# Fitting a minibinder to a Butyrivibrio sigma factor

A lysine sits in the middle of this site, on a helical stretch where positive charges alternate with greasy patches. It belongs to a sigma-70 family RNA polymerase sigma factor from Butyrivibrio, and the sequence may cover just one domain.

The target: MSDARSIVKIYAEAEDFKRIDIIFEHFDNFIRLVEMFEEGLRDTLKEEKLYNKRNERGDIGIRVQTSGCSDPTGNSAAGNIDLLNDMRIGSIVNALKGADEDLDHRIEIETLRIMRSDYFAIIKAIEHLRPRQRAELTDALNGTRDISTIADDSNSGYEATKHRLNRNRSKVRKLAIVYMREDRRKGA

The starting binder, 68 residues in four helices and a short tail: SDEEAEAFLDLLFEPGGVSAFVAAFDEANAIDDDEEARKAAFKVLKKKLKKWTDDDIQLAVNFLLSDD

The two are predicted to dock like this:
């Protein structure tokens, strides 16, 4: 069993501390991951809207092939941008208009918005660390230096470095949850 | 516990709580010694949150600086 279950659904069901840990696990590419899911959902919505439009006109036929839906004209590109913008910051109602009435679609759009906001809440929290703390934790989260390298660079023991990183990670988790909740309260 | 954390977080969103918590984080994070960092955070919160009891302030310090 690998990636059959969507990380977006896992994130939606997770408590706040687990959400932070998911972002830490994917720290180096989390926003790219969010973008990939947004683009996939956009493509799904466009396919559903096209199919439903055919049924509305009484056409009884085969679902339009994806290659046929990827029209190379500029009209398709303009429509992609408008839909993606509605999903990210605009009207969820407008983004879903004409697509299948599927509760999962709304949940996924809402979750993707929260995932993006939570990432920047974590960035804000990391920026409160002193410069050395920030550099070490950021490098550890991105995987650009392992614990041994950070220890050598700081002339510290391995265990002392591991404990320092764990402390700073814990501090970031506590401050991040405050920012994440503050952002949600503003959005409510 | 999770219940205590949720109760604290609800209290934190009373007016002025978030900005005071962030100020306490910044003050405590500048101090390497855990005991002194906790005292500094307590001082900042008590000064900024005059309506909070000492027990509420200690809860906030414990949340901020406790290990996971």

Every structure and binding verdict here is computed, not measured. Each design is compared with the working design, the best so far. Substitutions are always in the binder, and residues numbered above 68, including that central Lys174, are always the target's.

## The tail and helix 2

How does p.Asp67Asn affect recognition of the target? Predicted recognition looks essentially the same. The tail's Asp67 only grazes Arg167, Ser170 and Lys174, and asparagine still brushes the first two, though binder Asp68 loses some packing. The charge at 67 seems dispensable, and the starting design stays.

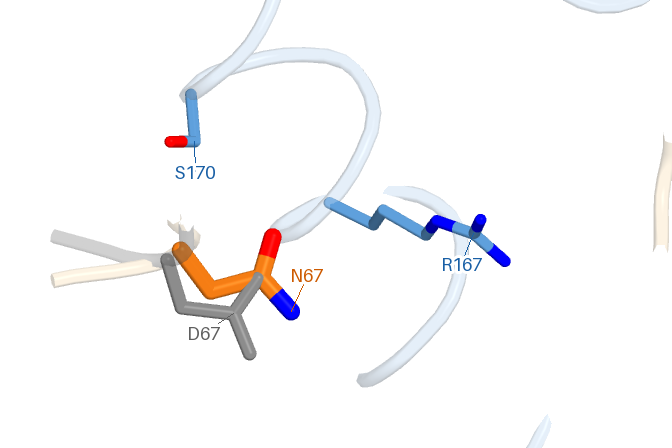
Position 67 in p.Asp67Asn beside target Arg167 and Ser170, with the old side chain gray, the new one orange and target residues blue. In every panel, a dashed line is a polar contact in that particular model; a bond that most other predictions lack is treated as absent in the text.

Do p.Phe25His and p.Asp26Asn loosen the binder's hold? Yes, the predicted hold is much reduced. On helix 2, Phe25 rests against His128, Lys171 and Leu175, while Asp26 hydrogen-bonds to His128. The variant has no reliable placement. A more polar ring may suit that patch poorly, but either substitution could be responsible.

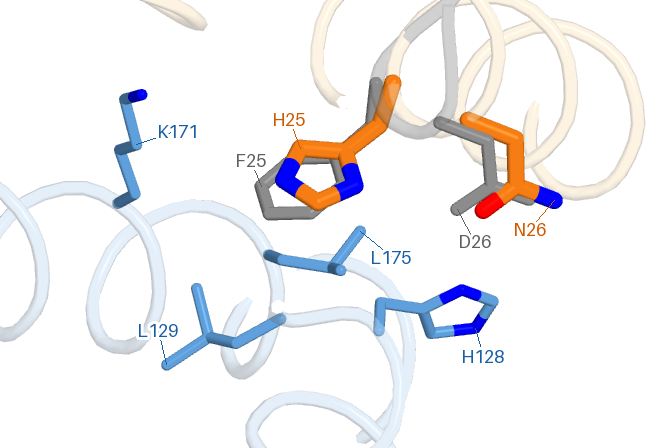
The p.Phe25His and p.Asp26Asn substitutions with target His128, Leu129, Lys171 and Leu175.

Does a binder with p.Phe25Ala and p.Phe63Leu bind less well? Yes, far less well, by prediction. Alanine cannot fill the space of the Phe25 ring, and leucine replaces a helix 4 ring that lies against Lys174. With both rings gone, the complex cannot be modelled with confidence.

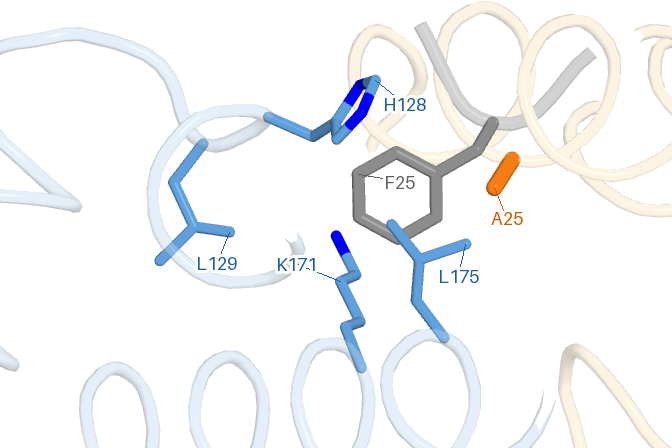
The p.Phe25Ala substitution with target His128, Leu129, Lys171 and Leu175.

Are p.Val18Asp and p.Phe63Met likely to gain or lose affinity? A large loss is expected. Val18, on helix 2, meets the greasy Val178, an awkward neighbour for a carboxylate, and methionine lacks the flat face Phe63 offers Lys174. No dependable arrangement emerges, and the two effects cannot be separated.

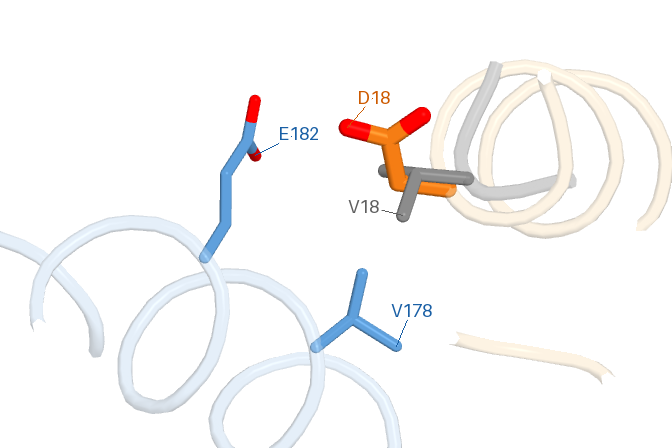
The p.Val18Asp substitution near target Val178 and Glu182.

Say we introduce p.Asn29Tyr and p.Asp67Ile: gain, loss or no real change? A steep predicted loss. Asn29, on helix 2, hydrogen-bonds to Gln133 and Lys171, whereas tyrosine merely leans on Leu129 and Lys171. Binder Asp32 also loses its salt bridge to Arg130. Ile67 hardly reaches Ser170 and the tail sheds contacts, so both regions may contribute.

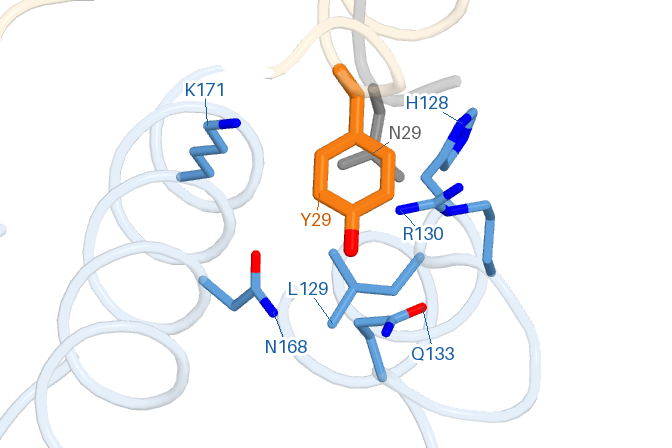
The p.Asn29Tyr substitution among target His128, Leu129, Arg130, Gln133, Asn168 and Lys171.

## Helix 1 and the binder's body

Should we worry about p.Glu6Tyr and p.Asp67Gln? No, modelled binding is about unchanged. Glu6, on helix 1, forms a salt bridge with Arg181. Tyrosine instead lies against Arg181 and the target's Glu15, Asp16 and Phe17, hydrogen-bonding to the backbone of the last two. Gln67 makes no lasting contact. The new packing may offset the lost bridge, but neither substitution is kept.

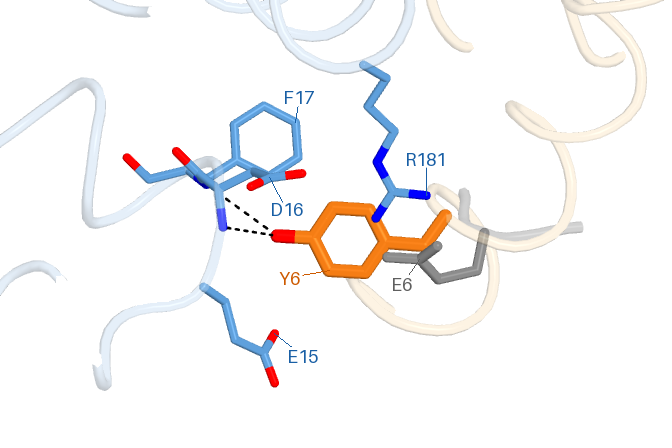
The p.Glu6Tyr substitution with target Glu15, Asp16, Phe17 and Arg181.

What do p.Phe13Glu and p.Phe63Leu do to recognition? It suffers badly in the prediction. Phe13, on helix 1, lies across Arg181, Glu182 and Arg185, but glutamate engages none of them steadily, despite the arginines. Leu63 keeps the backbone hydrogen bond to Lys174 and loses the packing. Missing nonpolar surface at either position could explain it.

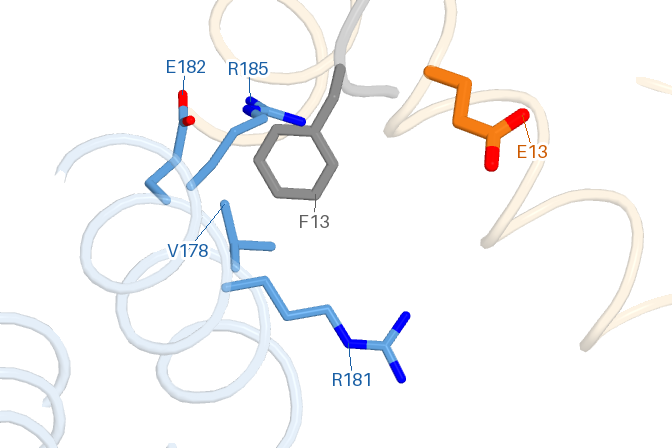
The p.Phe13Glu substitution with target Val178, Arg181, Glu182 and Arg185.

Would p.Lys47Thr and p.Ala60Gly weaken the hold? Yes, the computed hold is reduced. Neither position, on helices 3 and 4, has a steady target contact before or after. Yet helix 1 rearranges its contacts: Phe8 gains Ile177 and Val178, while Glu6 and Phe13 lose Arg181. Threonine and glycine favor helices less than the residues they replace, so the effect may travel through the fold.

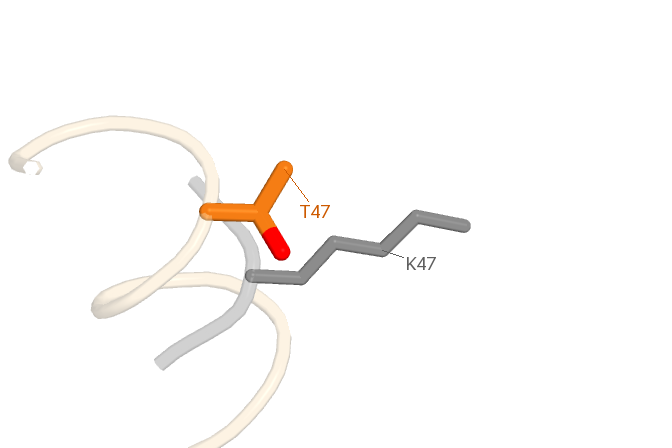
The p.Lys47Thr substitution, with no target residue close enough to draw.

## The polar rim and the greasy middle

Does the variant with p.Asp26Tyr and p.Asp68Gln bind less well than the working design? Yes, much less well in the model. Tyr26 keeps a hydrogen bond to His128 and adds packing. Gln68 trades aspartate's salt bridges to Arg173 and Lys174, and its hold on Ser170, for a backbone hydrogen bond to Arg173. The Asp32 bridge to Arg130 also goes. Either substitution might be unsettling the polar rim.

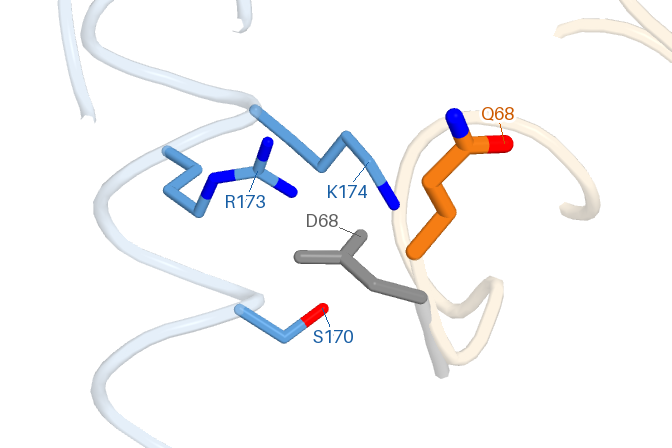
The p.Asp68Gln substitution with target Ser170, Arg173 and Lys174.

Which way should affinity move with p.Val18Ile and p.Val22Thr? It is predicted to fall. On helix 2, Ile18 keeps valine's contact with Val178 and reaches Glu182, while Thr22 sits against Tyr179 as valine does. The contacts do not explain the decline, though a hydroxyl at 22 may suit a nonpolar seam poorly.

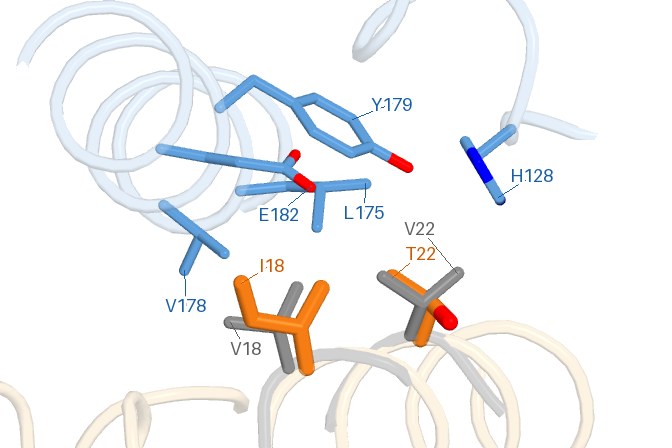
The p.Val18Ile and p.Val22Thr substitutions with target His128, Leu175, Val178, Tyr179 and Glu182.

Suppose we build in p.Phe13Arg and p.Asp26Gly: what happens to binding? The model gives a large loss. Of the phenylalanine's partners, Arg13 keeps only Arg185, bringing positive charges together. Gly26 gives up the hydrogen bond to His128 and may loosen helix 2. Position 13 seems ill suited to either charge, though neither is tested alone.

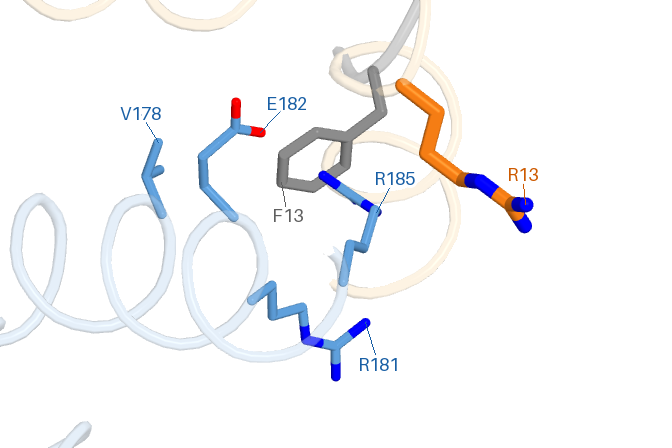
The p.Phe13Arg substitution with target Val178, Arg181, Glu182 and Arg185.

## Helix 4 and its surroundings

Is p.Leu65Met cause for concern? No, it is predicted to enhance binding. Neither leucine nor methionine at this helix 4 position touches the target steadily, and binder Phe63 even loses its backbone hydrogen bond to Lys174. The contacts leave the gain unexplained; perhaps the flexible methionine lets the helix settle differently. This becomes the working design.

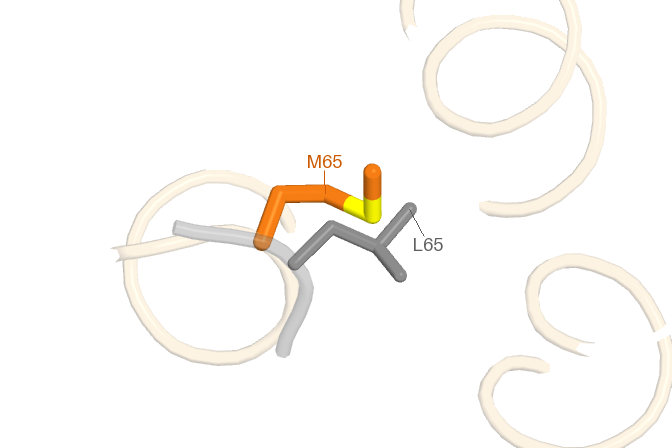
The p.Leu65Met substitution, with no target residue near enough to show.

How does recognition respond to p.Phe21Tyr and p.Asp68Asn? It improves in the model. On helix 2, Tyr21 keeps the ring's packing on Leu175 and Val178 and adds a hydrogen bond to the backbone of Lys174. Asn68 gives up aspartate's salt bridges but hydrogen-bonds to Lys174, with backbone bonds to Ser170 and Arg173. The tail evidently can manage without that side-chain charge. Credit belongs to the pair, and both join Met65 in the working design.

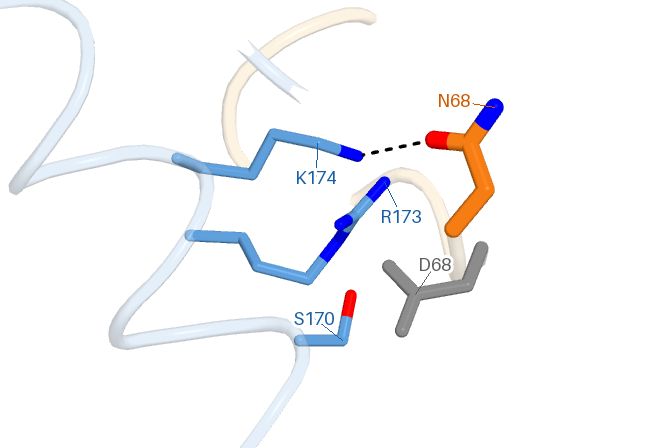
The p.Asp68Asn substitution with target Ser170, Arg173 and Lys174.

Does p.Leu64Arg reduce the binder's grip? Yes, the predicted grip is drastically reduced. Leu64, on helix 4, only skims Lys174, yet with arginine there the binder finds no convincing placement. The new charge may be repelled by the target's lysines, or the leucine may be needed for the binder's own packing.

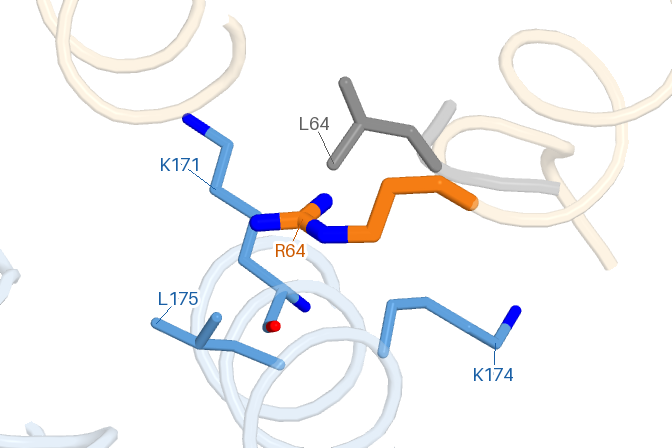
The p.Leu64Arg variant laid onto the earlier design's pose, with target Lys171, Lys174 and Leu175.

## Along the target's helical face

Does the binder fare less well with p.Val18Met and p.Val22Asn? Yes, predicted binding is far weaker. The valines sit on Val178 and Tyr179, but the variant shifts: Met18 lands on His128 and Leu175, and Asn22 hydrogen-bonds to His128 and Lys171. Helix 1 loses contacts with Arg181. Compact nonpolar side chains here may help keep the binder in register.

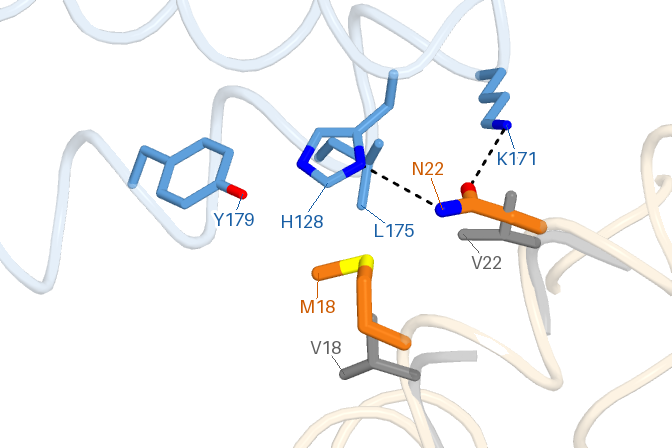
The p.Val18Met and p.Val22Asn substitutions, with the old binder laid onto the new pose, beside target His128, Lys171, Leu175 and Tyr179.

Should p.Phe13Leu and p.Asp67Asn gain or lose affinity? They are predicted to gain it. Leu13 retains the ring's packing on Arg181, Glu182 and Arg185 and adds a backbone hydrogen bond to Arg185. Asn67 remains peripheral, but binder Met65 and Ser66 gain backbone hydrogen bonds to Arg167 as Asp34 loses its salt bridge there. Asn67 alone makes little difference in the starting design, which hints at leucine, although the background has changed. Both enter the working design.

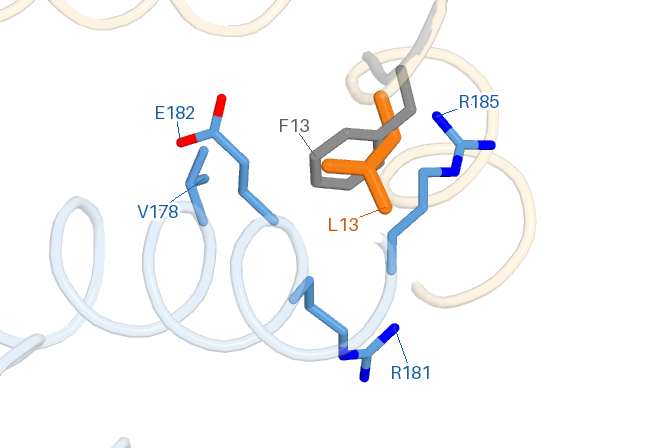
The p.Phe13Leu substitution with target Val178, Arg181, Glu182 and Arg185.

Say we make p.Phe63Glu: gain, loss or little change? A large computed loss. Phe63 now nestles among the target's Phe17, Lys174 and Ile177, and glutamate exchanges that packing for a salt bridge to Lys174. This lone substitution suggests that covering the lysine's hydrocarbon stem and its greasy neighbours matters more than pairing with its charge.

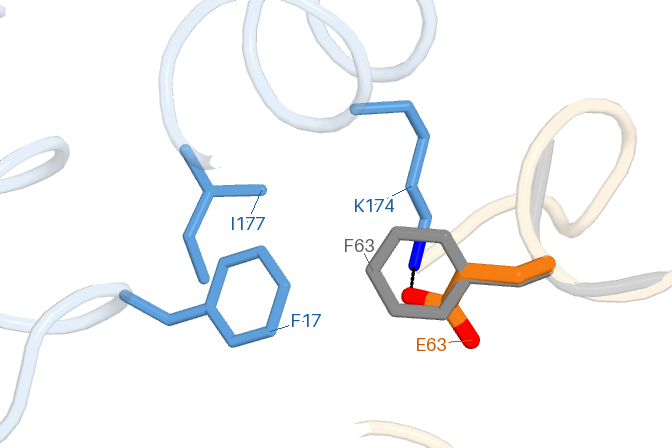
The p.Phe63Glu substitution with target Phe17, Lys174 and Ile177.

Need we worry about p.Glu14Leu and p.Asp32Leu? Yes, binding is predicted to worsen sharply. Both sit in binder loops, where Glu14 just brushes Arg185 and Asp32 forms a salt bridge with Arg130. With leucines, no trustworthy complex appears. The lost bridge is a plausible cause, but greasy residues could also disturb either loop.

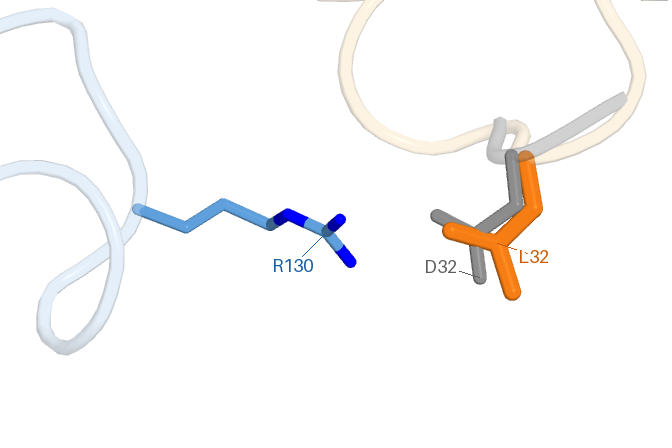
The p.Asp32Leu substitution near target Arg130, with the variant laid onto the earlier design's pose.

## What the target wants

The best design carries p.Phe13Leu, p.Phe21Tyr, p.Leu65Met, p.Asp67Asn and p.Asp68Asn. It is predicted to bind far better than the start, with a confidently modelled interface.

Its sequence: SDEEAEAFLDLLLEPGGVSAYVAAFDEANAIDDDEEARKAAFKVLKKKLKKWTDDDIQLAVNFLMSNN

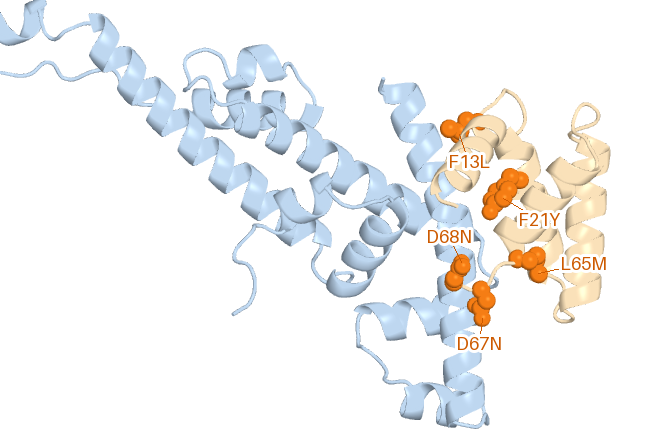
The final complex, with the target pale blue, the binder pale orange and side chains that differ from the start as orange spheres.

The predictions favor a nonpolar middle. Binder Leu9, Leu12, Val18 and Val22 cover Ile177, Val178 and Tyr179, and Leu13 lies along Arg181, Glu182 and Arg185. Rings suit positions 21, 25 and 63: tyrosine reaching the Lys174 backbone, and phenylalanines against Leu175 and the target's Phe17, respectively.

At the rim they favor small polar side chains: Asp26 for His128, Asn29 for Gln133 and Lys171, Asp32 for Arg130, and a Ser66 and Asn68 tail hydrogen-bonding around Ser170 to Lys174. Positions 6 and 67 look more forgiving, while methionine at 65 helps without a clear explanation. Many of these preferences rest on paired substitutions, so they remain tentative.

The predictions argue against charges at 13 or 18, polar residues at 22, helix-weakening changes behind the interface and, most directly, arginine at 64 or glutamate at 63. Even on this positively charged face, they favor keeping a well-packed ring over trading it for a salt bridge.